Substitutions in a minibinder against beech glutathione transferase

The target was glutathione transferase from Fagus sylvatica.

Target sequence: MRVLAAIYEKELDHEFDLVDMGAGEDKNKYFPSHIPFGQIPSFEDEDLNHFESRAFNTYIAYEYADKGTQLIYKDSKKMAMASVWMDVESQQFDQTASKLVWELLAKPVLLDMSTDTADVEENEAKLAKILDVYESRLAQSKYLGGECFTLADLHHLPTIHYLMGTQSKKLFDSRPHVNAWIADISARPAWLKVLDWQFAKQTVRN

Starting binder sequence: MSVAELFREVLEYVKNGEEEKIIEALEELLEEGDESRVNRLIFLIHFFGGNDSLYIRALKMKRRFFRRRR

All structures and binding effects described here were predicted by computation, and none was measured.

Round 1. Changing the starting binder's aspartate 52 to glutamine, isoleucine 56 to tyrosine and lysine 60 to asparagine seemed unfavorable to predicted binding. Tyr56 reached target Val3, Leu4, Met21 and Phe31, where isoleucine had made little contact. But the binder shifted, position 60 traded its backbone hydrogen bond with target Phe16 for Leu18 and Val19, and binder Arg63 lost its salt bridge to target Asp196.

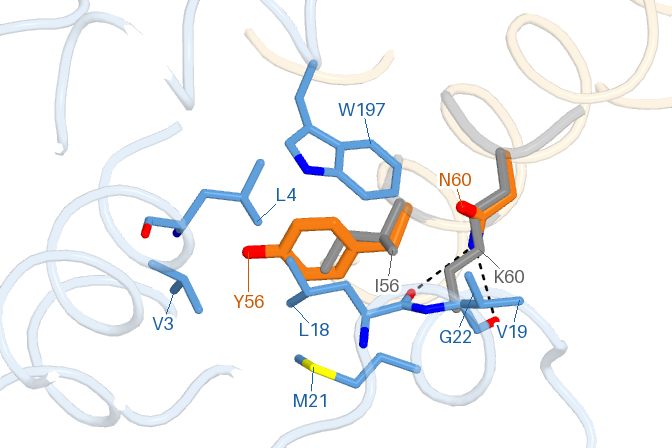
Isoleucine 56 to tyrosine and lysine 60 to asparagine near target Val3, Leu4 and Val19, with the old binder overlaid on the new pose (old side chains gray, new orange, target blue). Each close-up shows one of several predicted models, with close polar atoms joined by dashes; the text counts only contacts that most of the models share.

Round 2. Checked in silico, alanine 4 to leucine, leucine 59 to asparagine and arginine 63 to histidine looked like a downgrade. Histidine, shorter and mostly neutral, stayed against target Trp197 but gave up arginine's salt bridges to Asp20 and Asp196. In the shifted pose Asn59 lost target Gln198, while Leu4 added contact with target Asp112.

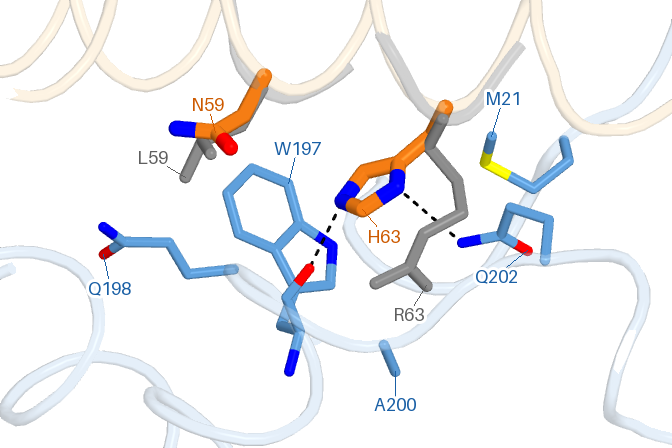
Arginine 63 to histidine and leucine 59 to asparagine near target Trp197 and Gln198, with the old binder overlaid on the new pose.

Round 3. Against the current lead, still the starting design, the variant with arginine 8 to isoleucine, lysine 62 to tyrosine and phenylalanine 65 to tyrosine had a far looser predicted hold. No reliable pose emerged. Arg8 and Lys62 had hydrogen-bonded to the target backbone at Leu111 and Trp197, respectively, so losing those tethers may have contributed.

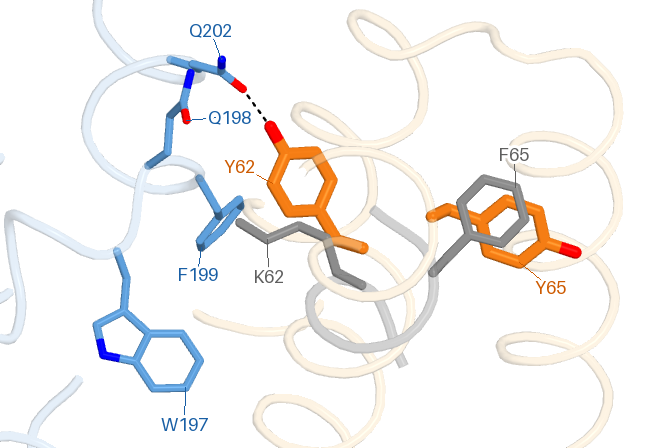
Lysine 62 to tyrosine and phenylalanine 65 to tyrosine, with target Trp197, Gln198 and Gln202.

Round 4. Placed in the current lead, lysine 60 to tryptophan and arginine 64 to lysine appeared to weaken modelled binding. The binder moved, and Trp60 lay against target Leu18, Met21, Tyr30 and Trp197 without the hydrogen bond to Phe16. Lys64 kept the positive charge but not the salt bridge to target Asp17. The added packing apparently did not repay these polar losses.

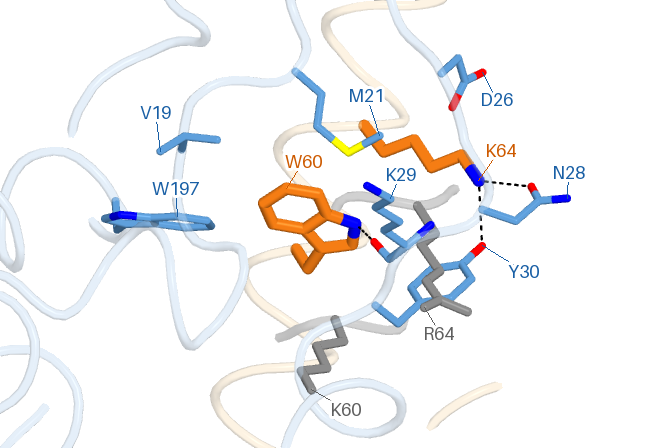
Lysine 60 to tryptophan and arginine 64 to lysine, with target Met21, Tyr30 and Trp197.

Round 5. Arginine 40 to tryptophan with phenylalanine 47 to histidine was computed to be a large downgrade. Arg40 had rested on target Leu110, and Phe47 on target Ser98, Val101 and Tyr162. The variant could not be placed with confidence, leaving the cause unresolved.

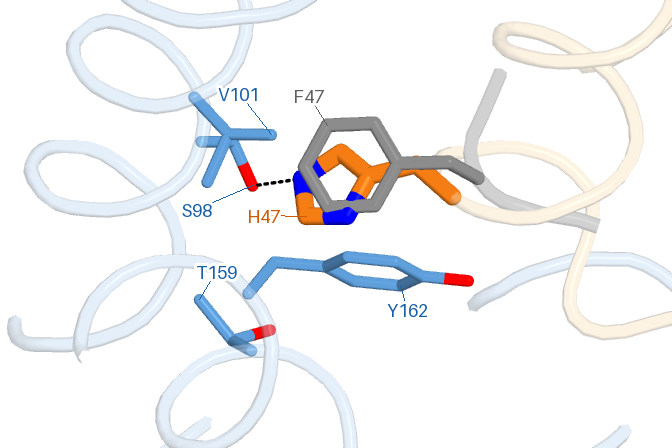
Phenylalanine 47 to histidine, with target Ser98, Val101 and Tyr162.

Round 6. With alanine 4 to valine, phenylalanine 43 to alanine and leucine 44 to serine, the predicted grip was much looser than the current lead's. Phe43 had covered target Val101, Leu105, Leu110 and Tyr162, and binder Leu44 had shared Leu110. Trimming both probably stripped away hydrophobic packing, although there was no dependable new pose to inspect.

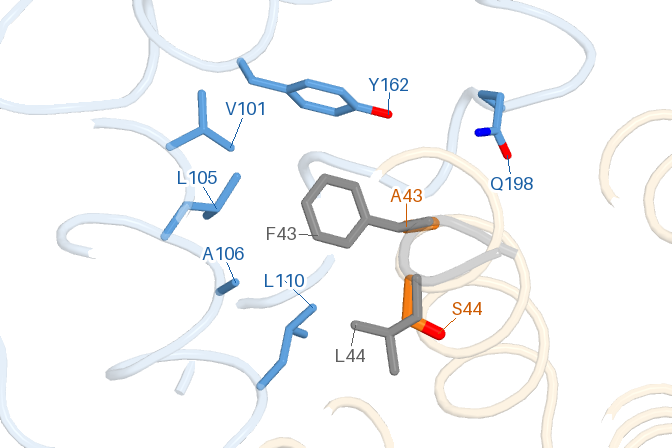
Phenylalanine 43 to alanine and leucine 44 to serine near target Leu105, Leu110 and Tyr162, with the variant overlaid on the earlier pose.

Round 7. Serine 36 to lysine, histidine 46 to aspartate and phenylalanine 47 to glutamine seemed favorable to predicted binding, and this variant became the current lead. Asp46 kept the backbone hydrogen bond to target Met1, where a carboxylate might suit the chain's amino terminus. Gln47 retained only target Tyr162, Lys36 made no consistent contact, and binder Glu35 picked up target Lys201. The contacts did not clearly explain the gain.

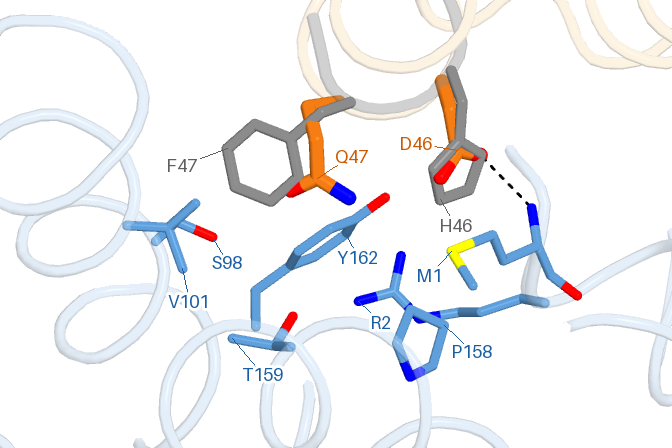
Histidine 46 to aspartate and phenylalanine 47 to glutamine, with target Met1, Val101 and Tyr162.

Round 8. In silico, phenylalanine 43 to leucine with lysine 60 to glutamate looked like a severe downgrade. Leucine kept target Leu105 and Tyr162 but no longer reached Val101, Ala106 or Leu110, suggesting that hydrophobicity without the ring's breadth was insufficient. As the pose shifted, Glu60 lost the bonds to target Phe16 and Asp17, plausibly repelled by the aspartate.

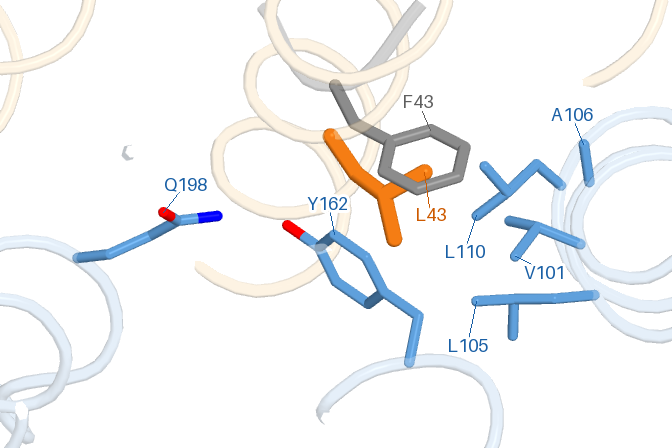
Phenylalanine 43 to leucine, with target Val101, Leu105, Leu110 and Tyr162.

Round 9. Judged against the current lead, alanine 4 to glutamine, arginine 8 to lysine and leucine 11 to lysine gave a far looser modelled hold. The binder's first helix largely let go. Gln4 only grazed target Leu111 and Met113, Lys8 did not reproduce arginine's backbone hydrogen bond to target Leu111, and Lys11 left target Trp102. These hydrophobic partners may have been poorly served by the polar replacements.

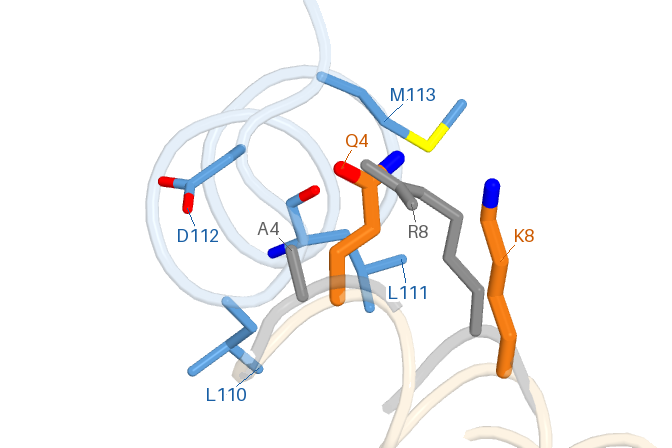
Alanine 4 to glutamine and arginine 8 to lysine, with target Leu111, Asp112 and Met113.

Round 10. Arginine 40 to histidine, leucine 59 to arginine and lysine 60 to arginine appeared strongly unfavorable to computed binding. His40 still touched target Leu110, and both new arginines found backbone hydrogen bonds. However, Arg60 lacked lysine's salt bridge to target Asp17, and the repositioned binder lost the bond from its Lys62 to target Trp197. Conserving charge at 60 had not conserved the contacts.

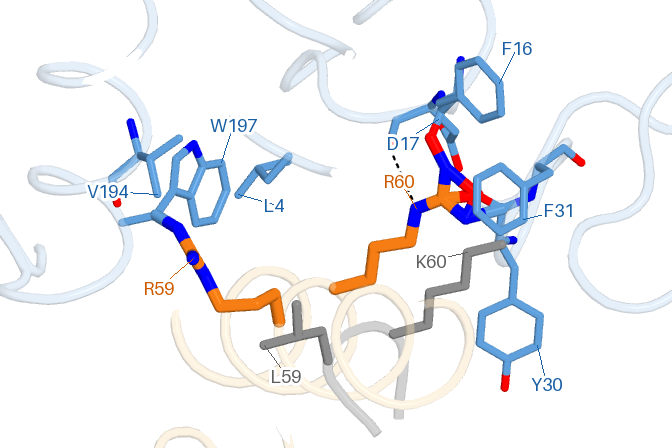
Lysine 60 to arginine and leucine 59 to arginine, with target Phe16, Asp17, Val194 and Trp197.

Round 11. When modelled, arginine 40 to methionine, isoleucine 56 to tryptophan and arginine 63 to asparagine amounted to a major downgrade. Met40 stayed on target Leu110, and Trp56 reached target Leu4, Leu18 and Phe31, its bulk perhaps driving the accompanying shift in pose. Asn63 could not form the salt bridges to target Asp20 and Asp196, and binder Lys60 came away from target Phe16 and Asp17.

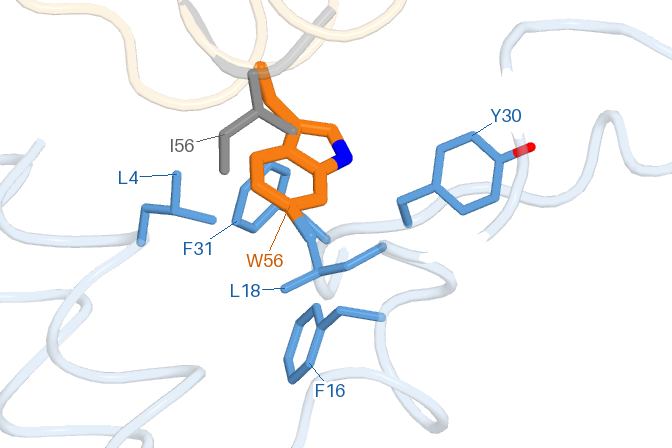
Isoleucine 56 to tryptophan near target Leu4, Leu18 and Phe31, with the old binder overlaid on the new pose.

Round 12. The variant with arginine 40 to asparagine and serine 53 to arginine had a firmer predicted hold and became the current lead. Asn40 still lay on target Leu110, while Arg53 merely brushed target Glu44 and Phe37, serine's former partner. The benefit may have been indirect, since binder Tyr55 gained packing against target Gln198 and binder Lys60 added a hydrogen bond to the target backbone at Asp17.

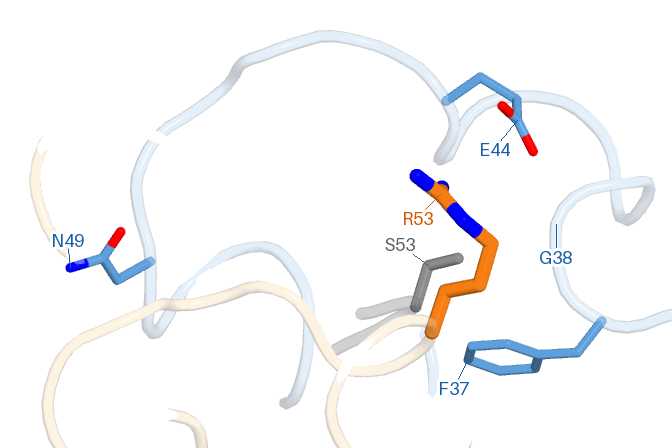
Serine 53 to arginine, with target Phe37, Glu44 and Asn49.

Round 13. In the current lead, leucine 11 to histidine, tyrosine 55 to phenylalanine and arginine 63 to histidine seemed highly unfavorable to predicted binding. His11 remained against target Trp102. Phe55, lacking the hydroxyl, lost the hydrogen bond to target Gln198 and also left Leu4. His63 exchanged target Asp20, Asp196 and Trp197 for Met21, so lost polar contacts were a likely cause.

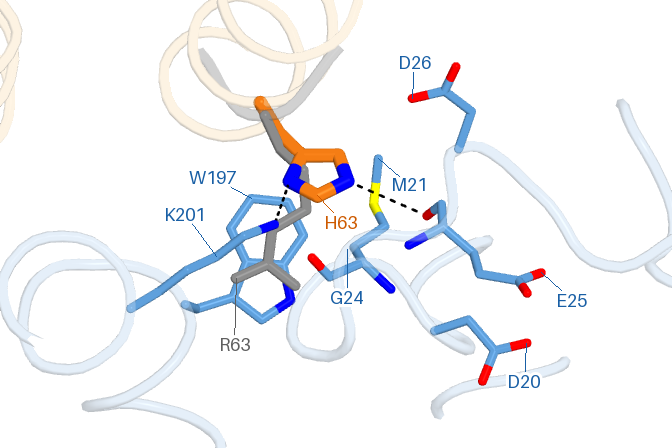
Arginine 63 to histidine, with target Asp20, Met21 and Trp197.

Round 14. Checked computationally, phenylalanine 43 to serine with lysine 60 to tryptophan looked like a steep downgrade. In an altered pose, Ser43 hydrogen-bonded to target Gln198 but kept only Tyr162 of the ring's partners. Trp60 moved to target Val19, Gly22 and Ala23, abandoning the bonds to Phe16 and Asp17. Either loss could have been costly.

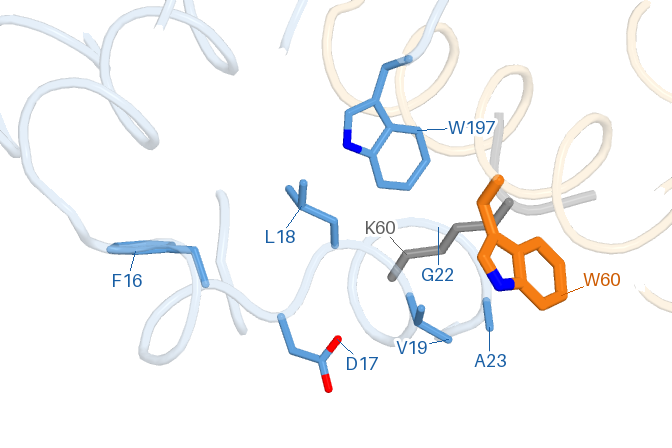
Lysine 60 to tryptophan, with target Phe16, Asp17, Val19 and Gly22.

Round 15. Compared with the current lead, valine 14 to isoleucine, aspartate 52 to serine and arginine 67 to glutamate gave a firmer computed hold, and all three substitutions were kept. Small, neutral Ser52 sat against target Val3 and Phe56 and hydrogen-bonded to the Phe51 backbone, perhaps fitting this partly nonpolar spot better than a carboxylate. Glu67 swapped a salt bridge with target Asp26 for packing on Met21, and Ile14 made no steady contact. Binder Asn39 also gained a backbone hydrogen bond to target Gln198.

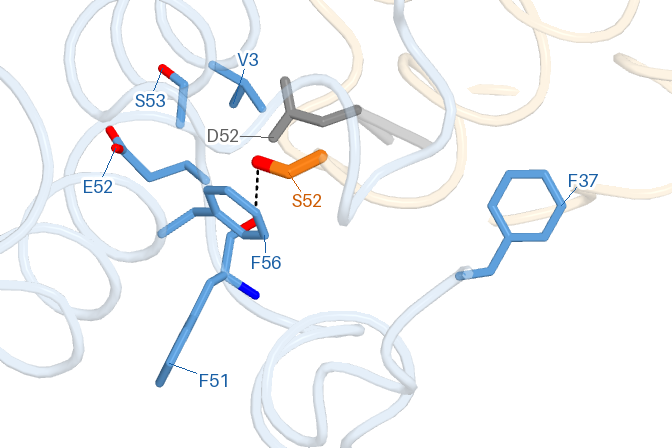
Aspartate 52 to serine, with target Val3, Phe51 and Phe56.

The best design combined the substitutions of rounds 7, 12 and 15. It had a confidently modelled interface and was predicted to be far better than the start.

Final binder sequence: MSVAELFREVLEYIKNGEEEKIIEALEELLEEGDEKRVNNLIFLIDQFGGNSRLYIRALKMKRRFFERRR

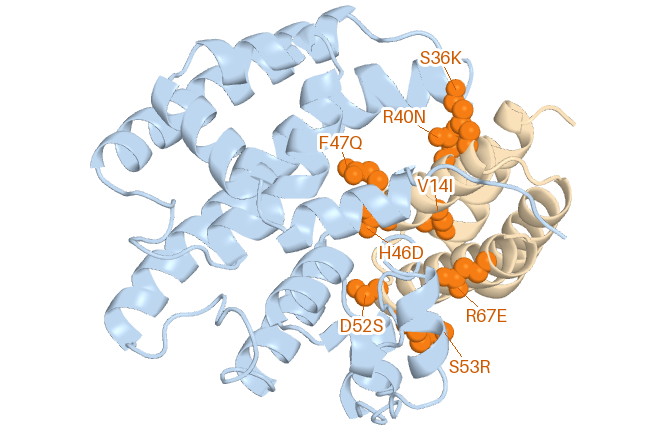
The whole final complex, with the target pale blue, the binder pale orange and side chains that differ from the start as orange spheres.

Because substitutions always came in groups, the preferences at individual positions remained inferences. The predictions favored a broad aromatic ring at binder position 43, spanning target Val101, Leu105, Ala106, Leu110 and Tyr162. Around it, hydrophobic binder residues Phe7, Leu11, Leu44 and Phe48 covered the target from Trp102 to Leu111, with binder Arg8 bonding to the backbone there.

Along the binder's fourth helix, they favored Tyr55 with its hydroxyl for target Gln198, Leu59 against target Trp197, and long basic side chains: Lys60 and Arg64 at target Phe16 and Asp17, and Lys62 and Arg63 around target Trp197. Binder Arg63 ended with backbone hydrogen bonds in place of its salt bridges, so its reach may have mattered as much as its charge. Polar residues were accommodated at binder positions 40, 46, 47 and 52.

The predictions argued against shrinking binder Phe43, replacing Arg8, Lys60 or Arg63 even with similar residues, making 11 or 59 polar, or putting a bulky aromatic at 56. Every variant that settled into a shifted pose fared worse, whatever new contacts it made.